# Fitting a minibinder to an Ogr/Delta-type zinc finger

How can a binder cover exposed hydrophobic side chains while satisfying the charged and polar groups between them? Burying a nonpolar surface is generally favorable, but a polar group stripped of water needs a new partner. Our target, a zinc finger Ogr/Delta-type domain-containing protein from unclassified Armatimonadota, mixes both kinds across strands, loops and a helical patch.

Target sequence: MPSLPDEEIMKLRPMCNCCKKRLTRIILPHTPWNESGQYLFHCLISGRVTPIRDIEYVIRTGKQEPEVEEAVET

Starting minibinder, 94 residues: HPLAILHITVIMKPTEAAYRAARDAAKRKYRVLAVFPFGPDEYTIVIDVDGEKMQIDLERSESSPDRVEIFFYGADSPSLYRVADEIRRAIEAQ

Folding the sequences together gives this model.
């Protein structure tokens, strides 16, 4: 799945599906506290953390996230 | 180490001024790896704290316009709280 360049990813402000707000923050990959190898997006309202792969569908298509059940975090 | 998120609020600072104070304080003690000025009220700073990355996000509060919200993302360790305290103090000293 082709990804945006890191510079472009860091400029994104995706909306949170639950809150419909653009307060989602980008959390860096490949750190001891983020071992997923993916950018994570943290919703400042709901506290949900979502991997970028779940958001790239929205970015590419302009549609809501695919119908996928979100995991319970923390 | 799991992800930890620490959130603080600073009153009555222009967001750019808080960002510059935070960036300058971080540079005095840590290596600044990257900065992202996403907008006049949205900044991200990434630092290296003793070999571990930490991300610091600053934004103007929508609900309380005289406040700047600051988020620290990093390993769940004492360094997260130490850095947050250092940054808060540096901003408040402005």
């Amino acid at each position: 799945m082709p990804s945006l360049p890191d510079e472009e990813i860091m400029k994104l402000r995706p909306m949170c599906n639950c809150c419909k707000k653009r307060l989602t923050r980008i959390i860096l990959p490949h750190t001891p506290w983020n071992e997923s190898g993916q950018y994570l997006f943290h919703c400042l309202i709901s506290g949900r953390v979502t991997p970028i792969r779940d958001i790239e569908y929205v970015i590419r298509t302009g549609k809501q996230e695919p119908e996928v059940e979100e995991a319970v975090e923390t | 180490h799991p992800l930890a998120i620490l959130h603080i609020t600073v009153i009555m600072k222009p967001t750019e001024a808080a960002y510059r104070a935070a960036r300058d304080a971080a540079k005095r003690k840590y290596r600044v790896l990257a900065v992202f000025p996403f907008g006049p009220d949205e900044y991200t700073i990434v630092i290296d704290v003793d070999g571990e990355k930490m991300q610091i996000d600053l934004e103007r509060s929508e609900s309380s316009p005289d406040r700047v919200e600051i988020f620290f993302y990093g390993a769940d360790s004492p360094s997260l709280y130490r850095v947050a305290d250092e940054i808060r103090r540096a901003i408040e000293a402005q």

Every structure and binding outcome here comes from computation rather than experiment. Each trial edits the current lead, initially the starting design, and only an improvement is carried forward.

## 1. F36Q

Binder Phe36, on strand 2, has no steady target contact. Incorporating F36Q is predicted to reduce affinity. The variant cannot be placed confidently on the target, and the contacts do not explain the loss.

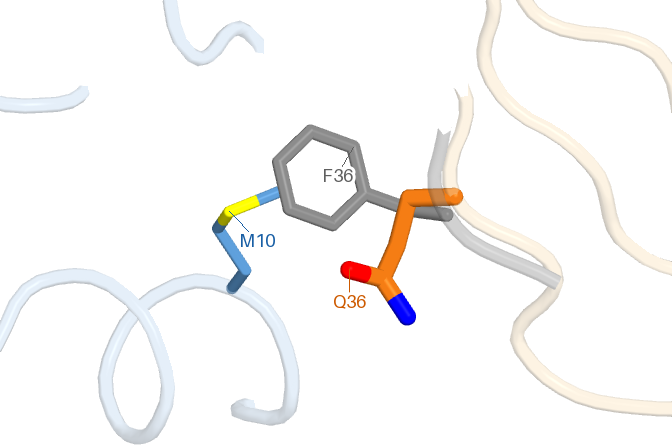
F36Q near target Met10, with the old side chain gray, the new one orange and the target blue. In every panel, a dashed line is a polar contact in that particular model; the description keeps to bonds found in a majority of the models.

## 2. I5V

Binder Ile5, on strand 1, rests against target His42. The predicted binding outcome for I5V, compared with the current lead, is a loss. No reliable pose emerges. Valine is one carbon smaller and may fill the space beside the histidine less well.

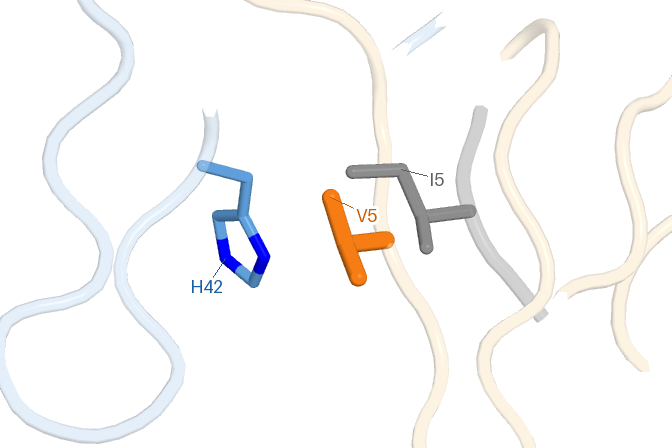
I5V beside target His42.

## 3. Y73V

Binder Tyr73, on strand 5, touches target Ile27, Trp33 and His42, and hydrogen-bonds to that histidine. In the Y73V variant, the modelled interaction is weakened. Its geometry is uncertain, but valine has no hydroxyl and probably cannot span the same surface.

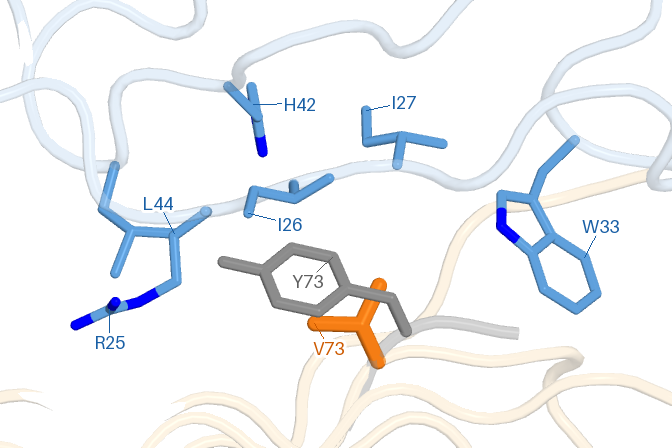
Y73V among target residues including Ile27, Trp33 and His42.

## 4. D57S

Binder Asp57, on strand 4, lies against target Arg25 and forms a salt bridge with it. The model says D57S leaves binding about the same, so the current lead stays. The bridge may be dispensable, although an uncertain pose makes that reading tentative.

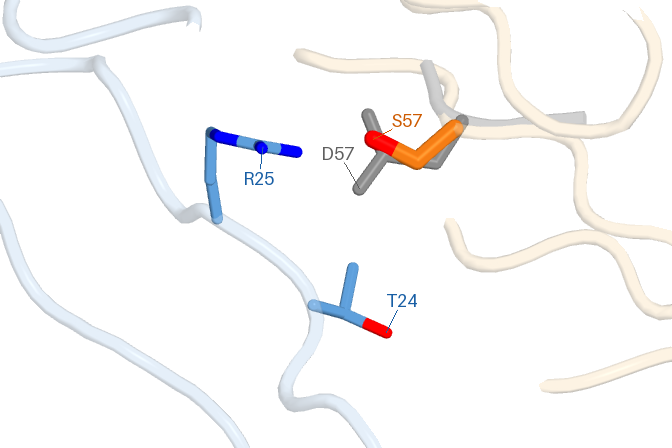
D57S near target Thr24 and Arg25.

## 5. L3D

Binder Leu3, on strand 1, contacts target Trp33. The computed outcome of L3D is a loss of binding. The variant has no dependable pose. Aspartate probably suffers from bringing a charge where leucine offers the indole ring a nonpolar surface.

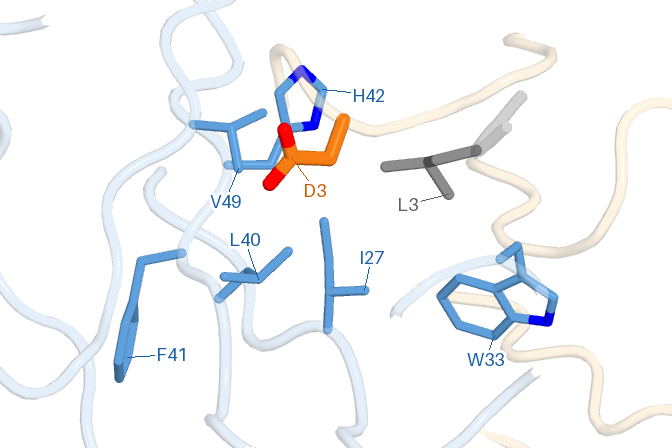
L3D laid onto the earlier design's pose, near target Trp33, Leu40 and Val49.

## 6. I11N

Binder Ile11, on strand 1, makes no consistent contact with the target. Incorporating I11N is predicted to boost affinity, and the variant becomes the current lead. Asn11 makes no steady contact either, so the interface offers no direct explanation.

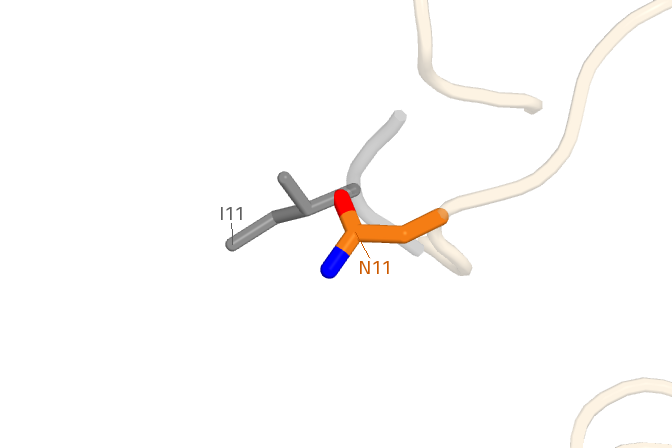
I11N, with no target residue close enough to draw.

## 7. I5T

I5T puts threonine in place of binder Ile5, the strand 1 neighbor of target His42. Against the current lead, the predicted outcome is a large loss, with no trustworthy pose. Threonine and valine are both smaller than isoleucine and both lose, suggesting that nonpolar bulk matters. Burying threonine's hydroxyl may add a further cost.

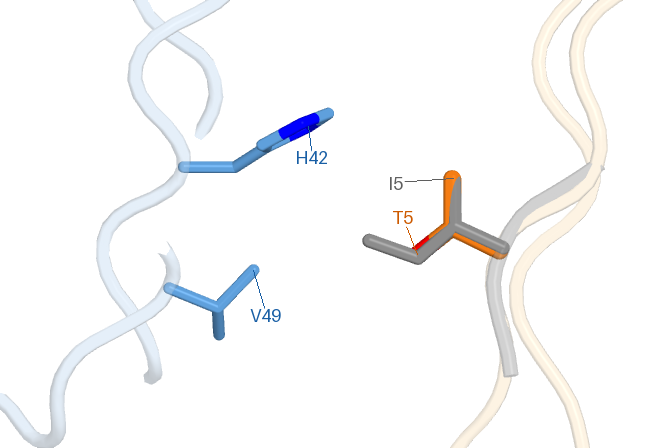
I5T laid onto the earlier design's pose, beside target His42 and Val49.

## 8. E59H

Binder Glu59, on strand 4, forms a salt bridge with target Arg25. In the E59H variant, the modelled interaction is greatly strengthened, and the current lead now carries I11N/E59H.

His59 lies against both Arg25 and Leu44 of the target. The old bridge is gone, and binder Asp57 also loses its packing and salt bridge with Arg25. Exposed ion pairs often contribute little because water competes for both partners, so a ring that meets the arginine and the leucine together may be worth more.

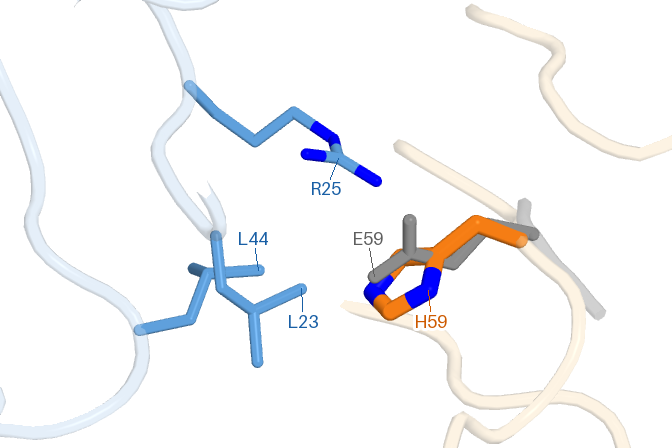
E59H with target Leu23, Arg25 and Leu44.

## 9. K27R

Binder Lys27, in helix 1, has no lasting target contact. The model says K27R leaves binding essentially unchanged, and the edit is not kept. Arg27 also lacks a steady target partner and retains the positive charge, which plausibly explains the tie.

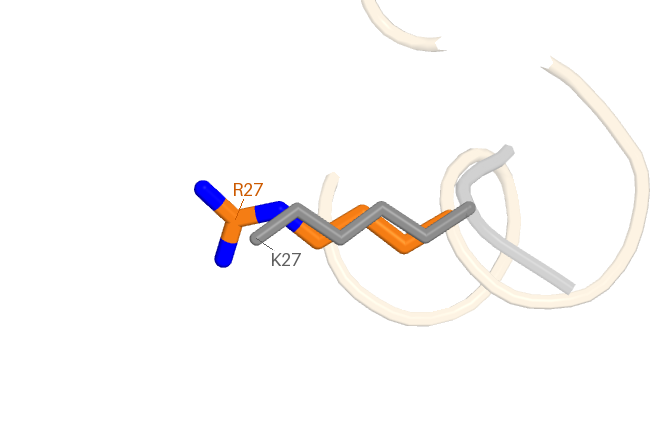
K27R, with no target residue near enough to show.

## 10. E62R

Binder Glu62 sits in a loop and touches target Leu23. The computed outcome of E62R is a large loss of binding. The variant's placement is unresolved. A longer, positive side chain may fit poorly or be repelled by basic target residues such as Arg25.

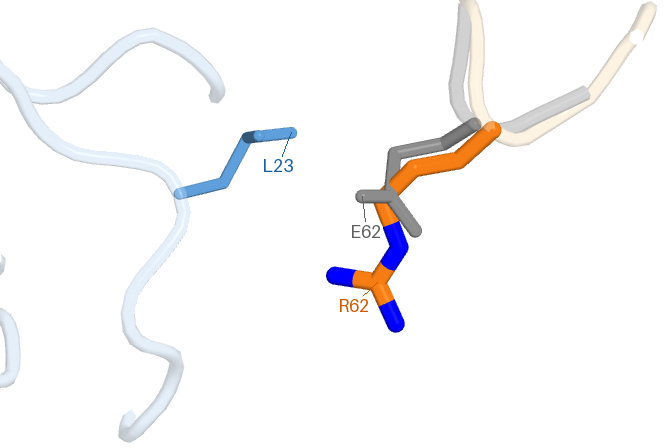
E62R laid onto the earlier design's pose, beside target Leu23.

## 11. K53M

Binder Lys53, on strand 4, contacts target Thr31 and makes a backbone hydrogen bond to target Trp33. Incorporating K53M is predicted to reduce affinity sharply. Met53 touches Thr31, Pro32 and Trp33 in this target loop, but the hydrogen bond disappears. Wider nonpolar contact apparently cannot make up for losing that bond, the charge, or both.

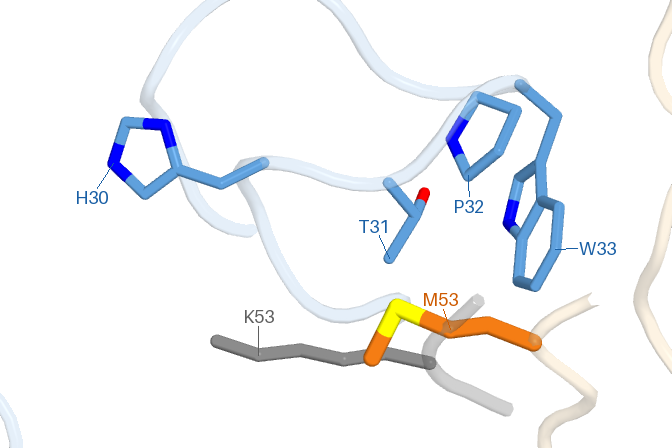
K53M beside target His30, Thr31, Pro32 and Trp33.

## 12. Y73V

Y73V now comes on top of I11N/E59H, where binder Tyr73 still meets target Ile27 and Trp33 and both touches and hydrogen-bonds to target His42. Relative to the current lead, the predicted outcome is a large loss. Again no convincing pose emerges, suggesting that the gains elsewhere do not make the tyrosine redundant.

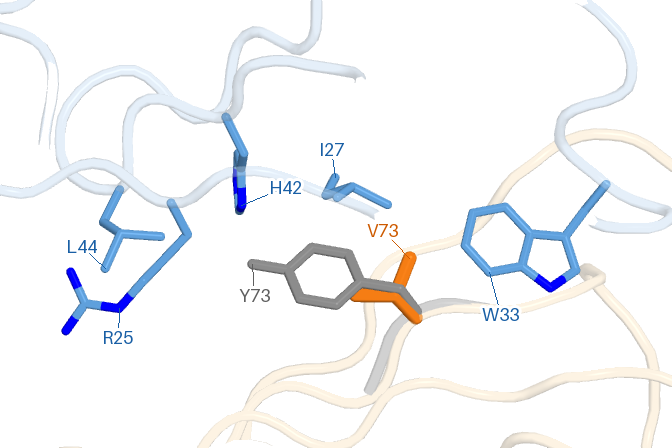
Y73V laid onto the earlier design's pose, near target Ile27, Trp33 and His42.

## 13. H59L

Binder His59, on strand 4, contacts target Arg25 and Leu44. In the H59L variant, the modelled interaction is weakened. Leu59 keeps the contact with Arg25 but loses Leu44. Meanwhile, binder Asp57 regains its packing and salt bridge with Arg25, and binder Thr44 gains a hydrogen bond to it. Both glutamate and leucine thus allow salt bridging to Arg25 yet trail histidine, which points to the ring's shape and its reach to Leu44.

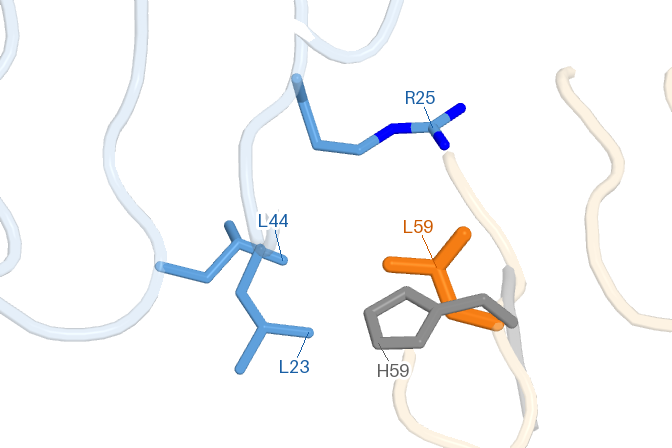
H59L with target Leu23, Arg25 and Leu44.

## 14. F38I

Binder Phe38, on strand 2, covers Glu7, Met10 and Lys11 of the target's helical patch. The model says F38I weakens the interface. Ile38 reaches only Lys11. Elsewhere, binder Val46 parts from target Leu28, and binder Glu62 from target Leu23. Hydrophobicity alone seems insufficient, and the broad ring may help seat the whole binder.

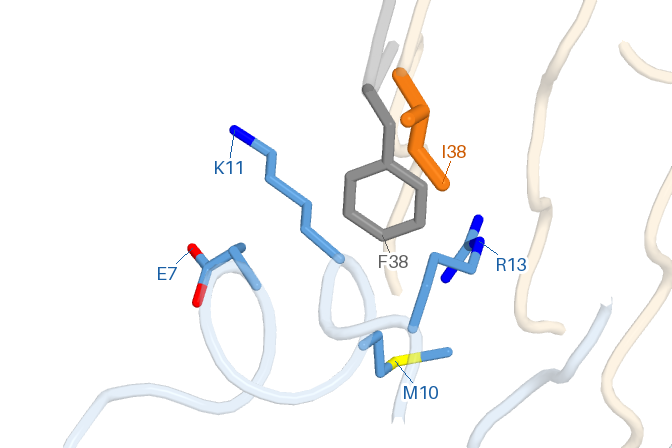
F38I near target Glu7, Met10, Lys11 and Arg13.

## 15. Y73R

Y73R replaces the binder's strand 5 tyrosine, the partner of target Ile27, Trp33 and His42. The computed outcome is a large loss of binding, with no well-defined pose. Arginine has length and can donate hydrogen bonds, but its charge probably suits this largely nonpolar patch poorly. Like valine, it lacks the aromatic ring.

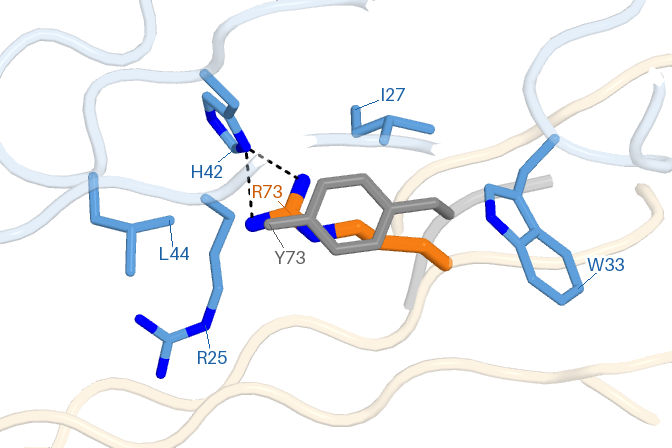
Y73R laid onto the earlier design's pose, near target Arg25, Ile27, Trp33 and His42.

## 16. F38Q

F38Q substitutes glutamine for binder Phe38, whose ring lies over target Glu7, Met10 and Lys11. In this variant, the modelled interaction is greatly weakened. Gln38 touches Lys11 and hydrogen-bonds to the backbone of Met10, while binder Ala75 loses contact with target Trp33. As with isoleucine, the missing ring is the likely cause, and polarity may deepen the loss.

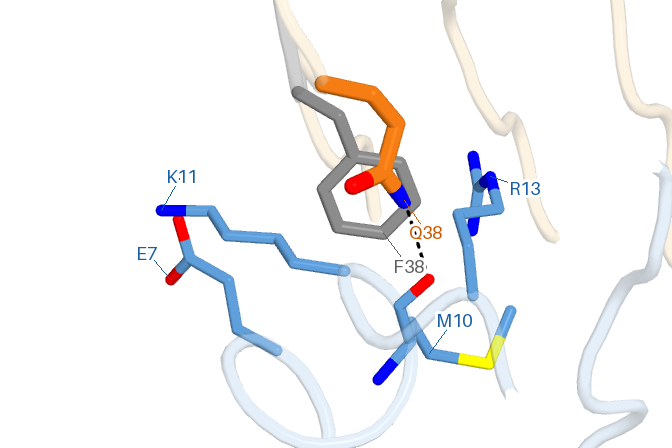
F38Q near target Glu7, Met10, Lys11 and Arg13.

## 17. E69D

Binder Glu69, on strand 5, has no steady partner on the target. Compared with the current lead, the predicted outcome for E69D is a large loss. Asp69 has no steady partner either, although binder Phe38 loses contact with target Glu7. That hardly explains so large an effect. Aspartate's poor fit to strands may disturb the binder's sheet.

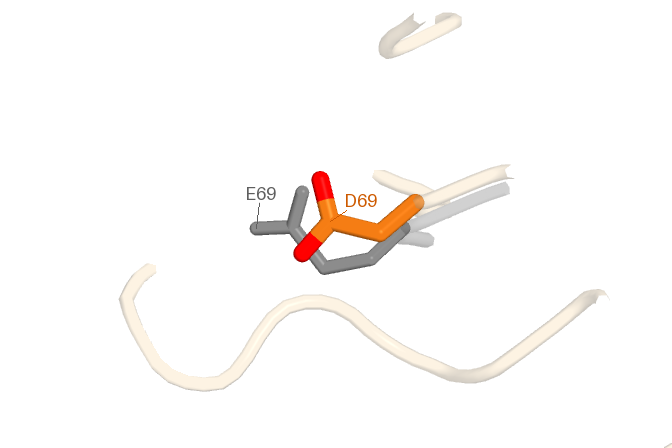
E69D, with no target residue close enough to draw.

## What the target wants from a binder

The best design overall carries I11N/E59H. It is predicted to bind far better than the starting design, and its interface is modelled with confidence.

Final sequence: HPLAILHITVNMKPTEAAYRAARDAAKRKYRVLAVFPFGPDEYTIVIDVDGEKMQIDLHRSESSPDRVEIFFYGADSPSLYRVADEIRRAIEAQ

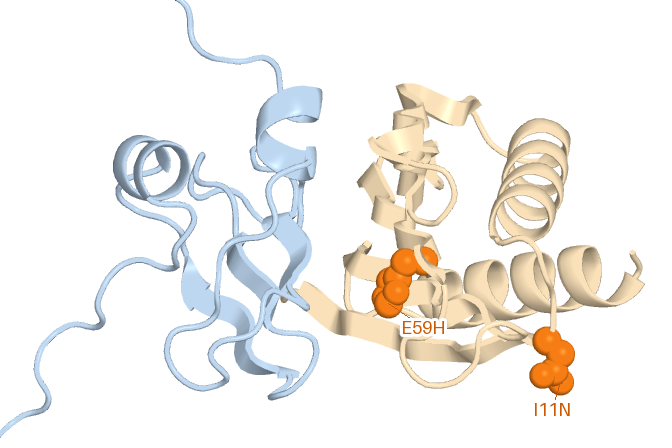
The final complex, with the target pale blue, the binder pale orange and the side chains changed by I11N/E59H as orange spheres.

The predictions favor a binder sheet that presents rings to the target. Tyr73 meets target Ile27, Trp33 and His42, Phe38 covers the helical patch around target Met10, and His59 spans target Arg25 and Leu44. Alongside them, the predictions favor full-sized aliphatic side chains, with binder Leu3 against target Trp33 and binder Ile5 against target His42.

At the target's loops, binder Lys53 and Glu62 are preferred to the replacements tried. Binder Phe36, which touches target Glu7 and Met10 in the final model, is preferred to glutamine. Binder Asn11 and Glu69 are also favored, for reasons the contacts leave open. Other modelled contacts remain untested, including binder Gln55's hydrogen bonds to the target backbone and binder Glu42's salt bridge with target Arg13.

The predictions argue against shrinking binder position 5, putting a charge at 3 or 73, reversing the charge at 62, or giving up the ring at 38 or 59, even when a new hydrogen bond or salt bridge appears in return.